# Reading a minibinder's interface with an anti-sigma factor antagonist

The target was a bacterial anti-sigma factor antagonist. Its site was a mostly helical surface, with leucine, valine and phenylalanine side chains set among serines and a few charged residues.

Target sequence: MEIVTKKEKGAVVVLLNGKLDAGSSPELEKEIDKIAAEGEKHLILDLAQLSYISSAGLRVILAGSKKLKNKQGSLYVSALGSMVREVFEVSGFSSIIPIFPSSDEALKKIG

Starting binder sequence: MSPREKRRLAIVNMALDTVKQSIEYLELDAAKLLVSTLLKTVEDKEARKQLKKFKKKVKKMKAAQ

Backbone model:
């Protein structure tokens, strides 16, 4: 899995390419921890290129959401493809994680 | 069971597993909301039984804190 991090006005956008599973989740967790430690409060997780997510991936997203809320910020998710969107909707995670059609839309809301 | 029903059940099982592994990150109200949402979604009798059992366990765990 590839991770691309871009600093934007008021938030950091983290783009994932590939699969978020038990093998790749530690890398995302480290990136979120680093961003939070650097004092960033708002993180947009762009999932446009994510083809698969497992329970390990969902756990890292929930842990990251908690970490940013503890810093008076938030974790946002954007650009869900149809399969990953179904996971979020069926699970109810869309009720606790803010979801946007795109990172641009999320940035507008934060700013 | 249809392919759609199998996919939904697989997602429900994954989501329940995620909630169990994430319980320390979740506020009680958020955990209860997720389990209740899964209960509204799943029709499988065994999955529903496990969700109801876990919902009671979540209340006990958080109340003891």
């Amino acid at each position: 899995m590839e991770i691309v991090t871009k600093k934007e006005k008021g938030a950091v956008v983290v783009l994932l390419n590939g699969k978020l599973d038990a093998g790749s989740s530690p890398e995302l967790e480290k990136e979120i921890d680093k961003i939070a430690a650097e004092g960033e409060k708002h993180l947009i997780l762009d999932l446009a290129q994510l083809s698969y997510i497992s329970s390990a991936g969902l756990r890292v997203i929930l842990a990251g959401s908690k970490k940013l809320k503890n810093k008076q910020g938030s974790l946002y998710v954007s650009a869900l493809g149809s399969m990953v969107r179904e996971v979020f909707e069926v699970s109810g995670f869309s009720s606790i994680i803010p979801i946007f059609p795109s990172s641009d839309e999320a940035l507008k809301k934060i700013g | 069971m249809s392919p759609r029903e199998k996919r939904r059940l697989a997602i429900v099982n994954m989501a329940l597993d995620t909630v169990k592994q994430s319980i320390e990150y979740l506020e009680l109200d958020a955990a209860k909301l997720l389990v209740s949402t899964l209960l509204k979604t799943v029709e499988d009798k065994e999955a529903r039984k496990q969700l109801k059992k876990f919902k009671k366990k979540v209340k006990k765990m958080k109340a003891a804190q």

The 65-residue binder met this site with two helices and the loop between them. Each trial made one or two substitutions in the parent sequence, meaning the best binder at that point. Every structure and binding effect described here was predicted by computation, not measured.

## 1. I11Y

Binder I11, in helix 1, lay against target E86, V87 and V90. Assuming the binder acquired I11Y, the complex was predicted to be far less stable. No reliable binding mode emerged, and the substitution was dropped. A long ring tipped with a hydroxyl was probably a poor fit where a compact aliphatic side chain had met two valines.

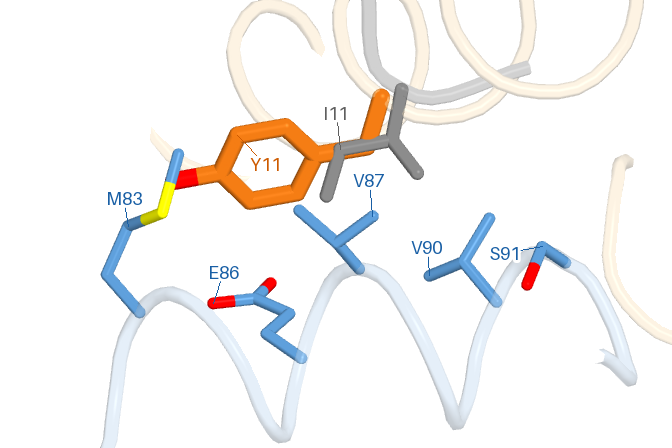
I11Y beside target E86, V87 and V90, with the old side chain in gray, the new one in orange and target residues in blue. Here and below, any dashes link polar atoms that lie close in one sampled model; the text counts only contacts that most of the models share.

## 2. A15N and Y25P

In helix 1, binder A15 touched target S91, and binder Y25 touched target A63. The A15N/Y25P variant was assessed, and its predicted binding was far weaker than that of the parent sequence. Its position on the target was uncertain. Either change could have been responsible: asparagine puts a polar amide where only a methyl group sat, and proline disrupts helical hydrogen bonding.

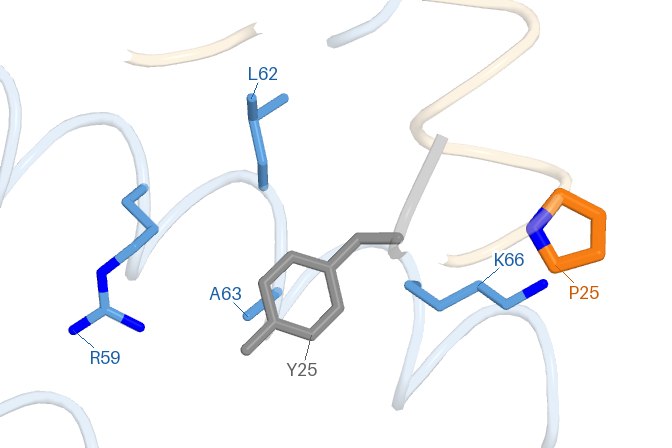
Y25P near target L62, A63 and K66, with the variant superimposed on the earlier design's pose.

## 3. I11W and T41F

Binder I11 contacted target E86, V87 and V90, while binder T41 reached the same V90 from helix 2. The short version for I11W with T41F: much worse binding was expected. The variant had no well-defined docking. Two aromatic rings may have crowded one valine, and the result echoed I11Y, although the share of T41F could not be separated.

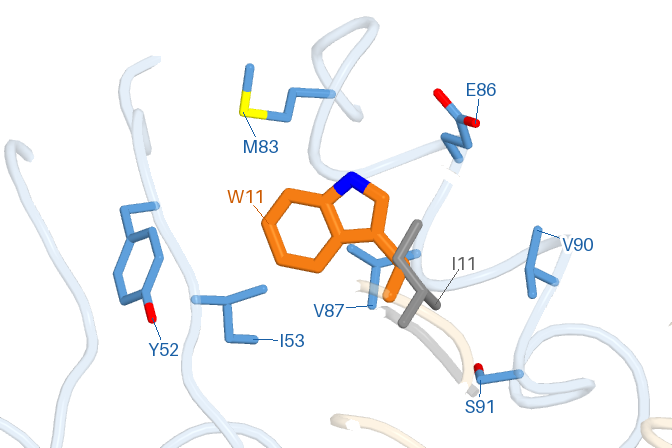
I11W among target M83, E86, V87 and V90.

## 4. M14T and T18M

Along helix 1, binder M14 covered target S54, S55, L58 and V87, and binder T18 met target L58 and F93. With M14T and T18M introduced, the computed verdict was severe impairment. No dependable contacts could be read. The exchange preserved composition but moved the long side chain one helical turn, plausibly leaving a gap at 14 and crowding 18.

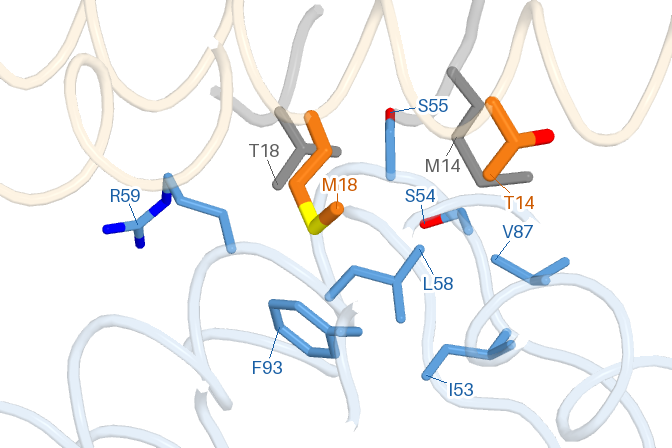
M14T and T18M facing target S54, S55, L58, V87 and F93.

## 5. M14F and L38I

Binder M14 spanned target S54, S55, L58 and V87, and binder L38, in helix 2, rested on target S91. Assuming the binder took on M14F and L38I, the modelled complex was less stable. F14 kept the methionine's partners and added target I53, and I38 still met target S91. Elsewhere some contacts formed, but binder R7 and L26 lost their packing against target E86 and L62, respectively. The stiffer side chains may have shifted how the helices sat.

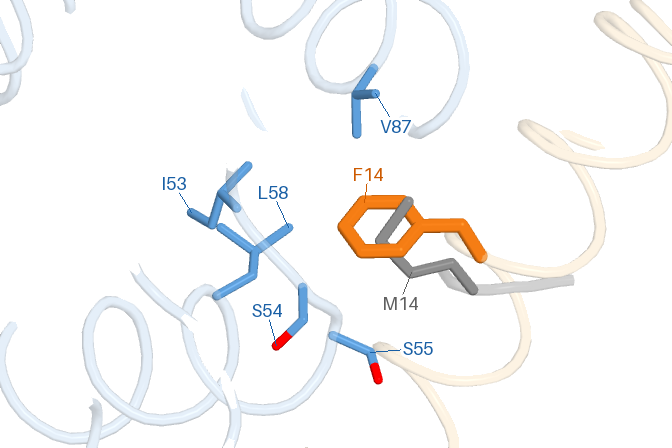
M14F beside target I53, S54, S55, L58 and V87.

## 6. M14F and L34K

The same change at binder M14 was paired with one at binder L34, which lay in helix 2 against target G92, F93 and I96. For this M14F/L34K variant, computed binding was far weaker than that of the parent sequence. It could not be placed with confidence. Since M14F had allowed a defined complex in trial 5, suspicion fell on the lysine, whose charge would be costly to bury against nonpolar side chains.

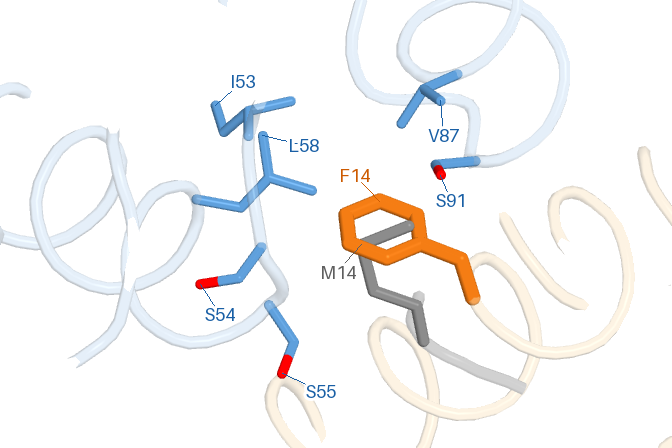
M14F with target S54, S55, L58, V87 and S91.

## 7. L26M and L33Q

Binder L26, in the loop, touched target L62, while binder L33, in helix 2, only grazed target S95 and I96. The short version for L26M with L33Q: likely no change in predicted binding. M26 kept the leucine's contact, and Q33 stayed peripheral, which may explain why its polarity was tolerated. A new backbone hydrogen bond between binder Y25 and target K66 brought no evident gain, and the parent sequence stood.

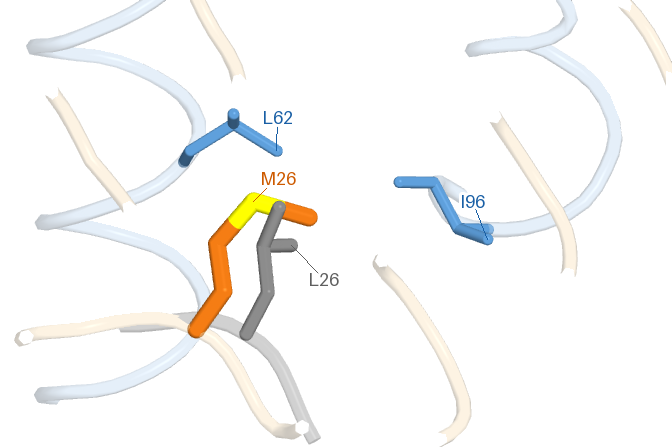
L26M next to target L62 and I96.

## 8. Q21H and L38I

Binder Q21, in helix 1, brushed target R59, and binder L38 sat on target S91. When Q21H and L38I were introduced, the predicted verdict was impairment. H21 remained marginal, I38 only skimmed target V90 and S91, and binder R7 again lost its packing on target E86. Both variants carrying L38I had fared worse, hinting that branching close to the backbone suited this position poorly, though it was never tested alone.

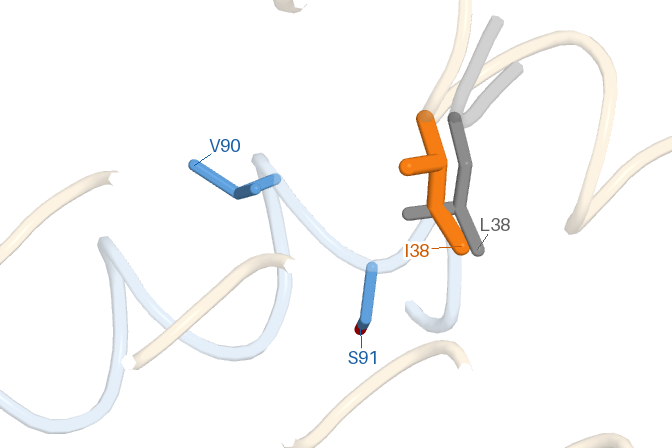
L38I near target V90 and S91.

## 9. A15L

Binder A15 set its methyl group against target S91. Assuming the binder acquired A15L, the complex was expected to be much less stable. No convincing bound arrangement remained. As a lone substitution, this suggested that the helix passed too close to the target to admit a larger side chain, even a nonpolar one. The same crowding could have contributed in trial 2.

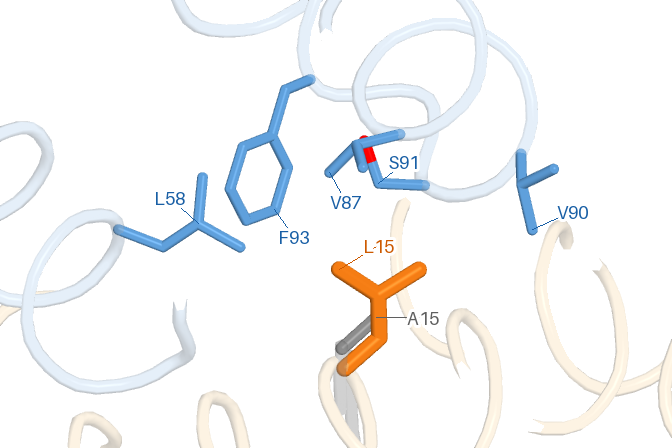
A15L among target L58, V87, V90, S91 and F93.

## 10. L26V

Binder L26 leaned from the loop onto target L62. The L26V variant was assessed, and its predicted binding was far stronger than that of the parent sequence. V26 kept target L62 and also reached target I96. Farther away, binder R8 formed a salt bridge with target E86, binder I11 gained target S91, and binder A15 gained target F93, while several other helix 1 contacts lapsed. The shorter loop residue seemed to let the whole binder settle differently. L26V was carried forward.

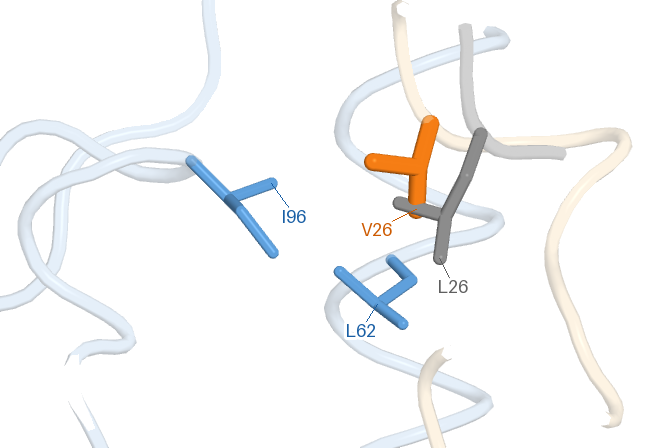
L26V beside target L62 and I96.

## 11. R7A and A15R

In the new parent sequence, binder R7 in helix 1 formed a salt bridge with target E86, and binder A15 touched target S91 and F93. The short version for R7A with A15R: far worse binding was predicted. The model offered no trustworthy placement. Arginine at 15 fitted the earlier pattern of too much bulk, but removing the salt bridge may also have mattered.

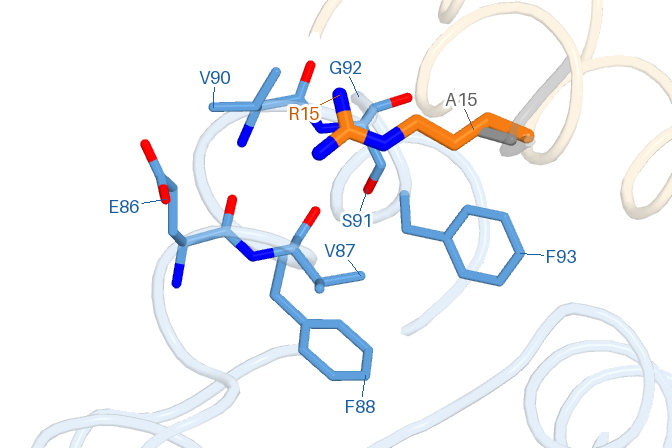
A15R near target V87, V90, S91 and F93, with the variant superimposed on the earlier design's pose.

## 12. A30H and L33N

In helix 2, binder A30 now contacted target I96, and binder L33 contacted target S95. With A30H and L33N introduced, the verdict for modelled binding was a large impairment. H30 still met target I96, but N33 had no lasting partner, binder L34 lost target G92, and the bridge from binder R8 to target E86 disappeared. A bulkier residue at 30, a shorter polar one at 33, or both may have unseated the helix.

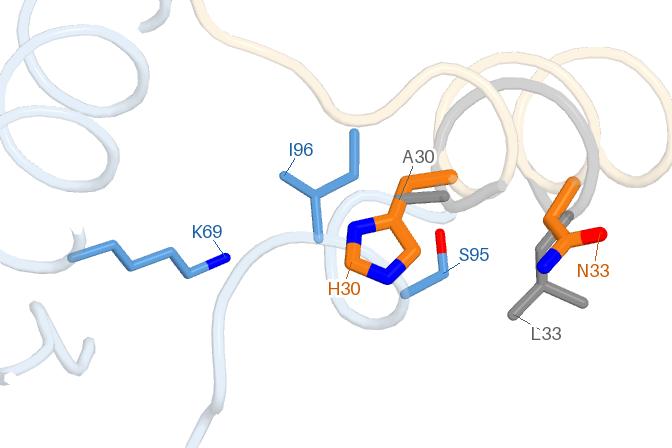
A30H and L33N with target K69, S95 and I96.

## 13. R8K

Binder R8, in helix 1, paired with target E86 and lay against target V90. Assuming the binder took on R8K, the complex was predicted to be about as stable as before. K8 kept the valine contact but lost the salt bridge, suggesting that this ion pair contributed little. The parent sequence retained arginine.

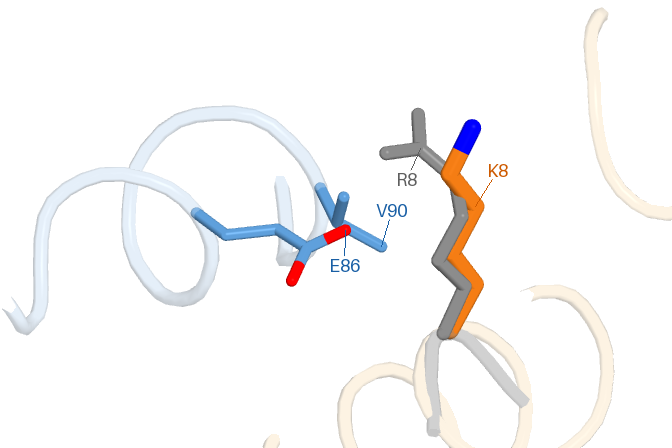
R8K beside target E86 and V90.

## 14. T18V and T37V

Binder T18 rested on target L58 and R59, while binder T37, in helix 2, scarcely reached target S95. For the T18V/T37V variant, predicted binding was far stronger than that of the parent sequence. V18 touched target S55, L58, R59 and F93, V37 settled against target G92 and I96, and binder Q21 gained a hydrogen bond to target S55. Each substitution traded a hydroxyl for a methyl with little change in shape, which probably made burial easier. This trial alone could not divide the credit, and both were carried forward.

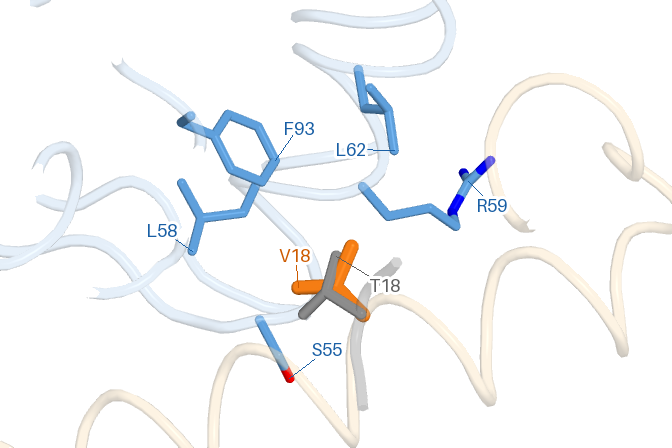
T18V among target S55, L58, R59, L62 and F93.

## 15. L34V

Binder L34 by now lay against target L62 and F93. The short version for L34V: much worse binding was expected. V34 kept target F93 and touched target I96, but no longer reached target L62. Helix 1 contacts changed too, with the hydrogen bond from binder Q21 moving from target S55 to target R59. Taken with trial 6, this suggested that position 34 needed reach as well as hydrophobicity, and leucine stayed.

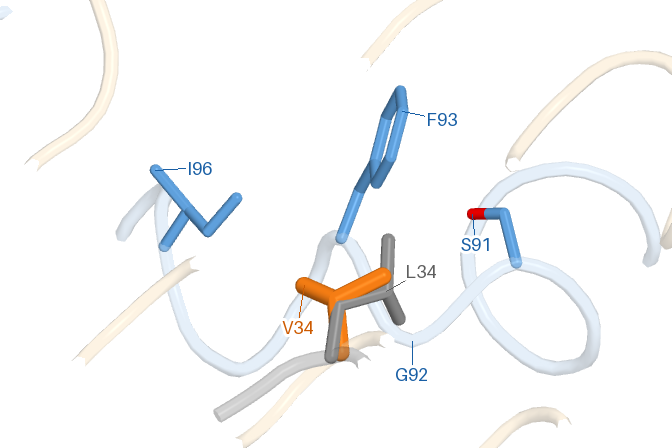
L34V near target G92, F93 and I96, with the old binder superimposed on the new pose.

## 16. V18T

Binder V18 contacted target S55, L58, R59 and F93. When V18T restored the original threonine, the predicted verdict was essentially no change. T18 kept all those partners except target S55, which binder D17 picked up with a hydrogen bond. Because binder V37 remained, the gain in trial 14 appeared to come mainly from T37V. The parent sequence kept valine at 18.

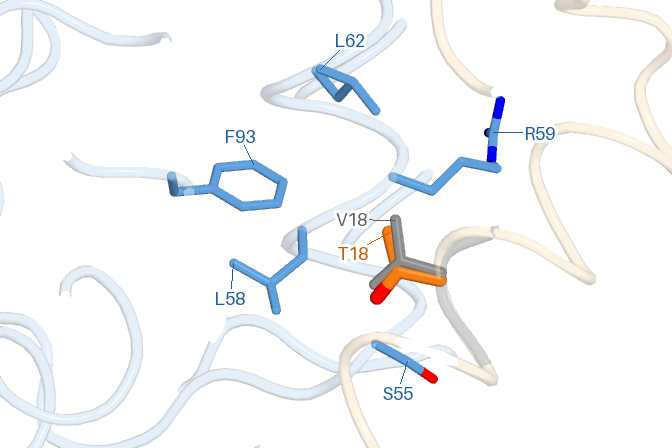
V18T among target S55, L58, R59, L62 and F93.

## The resulting design

The best design carried T18V, L26V and T37V. It was predicted to bind far better than the starting binder, with a confidently modelled interface.

Final binder sequence: MSPREKRRLAIVNMALDVVKQSIEYVELDAAKLLVSVLLKTVEDKEARKQLKKFKKKVKKMKAAQ

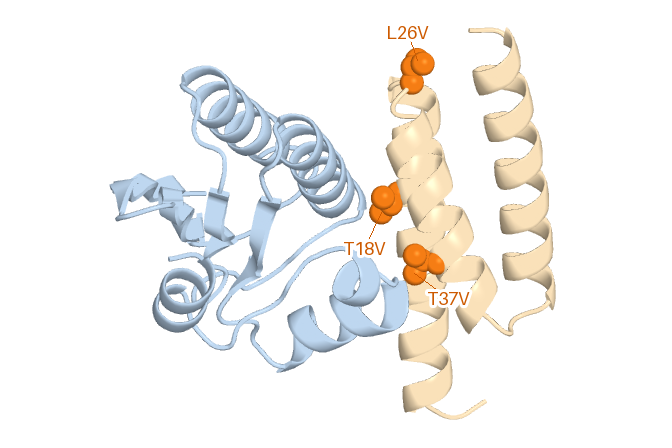
The final complex, with the target in pale blue, the binder in pale orange and the side chains that differ from the start as orange spheres.

## What this target wants from a binder

The predictions favored a closely fitted, mostly aliphatic face. On helix 1, binder I11 covered target V87 and V90, binder M14 reached target S54, S55 and L58, and a small alanine at 15 met target S91. Position 18 accepted valine or threonine against target L58 and F93. On helix 2, the models preferred leucine at 34 for target L62 and F93, and more tentatively leucine at 38 for target S91.

The clearest predicted gains came from valine at binder positions 26 and 37. V37 supplied a nonpolar surface for target G92 and I96. V26 was no longer among the direct contacts in the final complex, so it may have acted by shaping the loop. Binder R7 and E27 formed salt bridges with target E86 and R59, respectively, though neither was tested alone.

The predictions argued against large aromatics at binder position 11, side chains bigger than alanine at 15, and a shorter residue at 34. Charge at 34, proline at 25, and the paired changes at 14 and 18 or at 30 and 33 also looked unfavorable, although that evidence came only from double substitutions.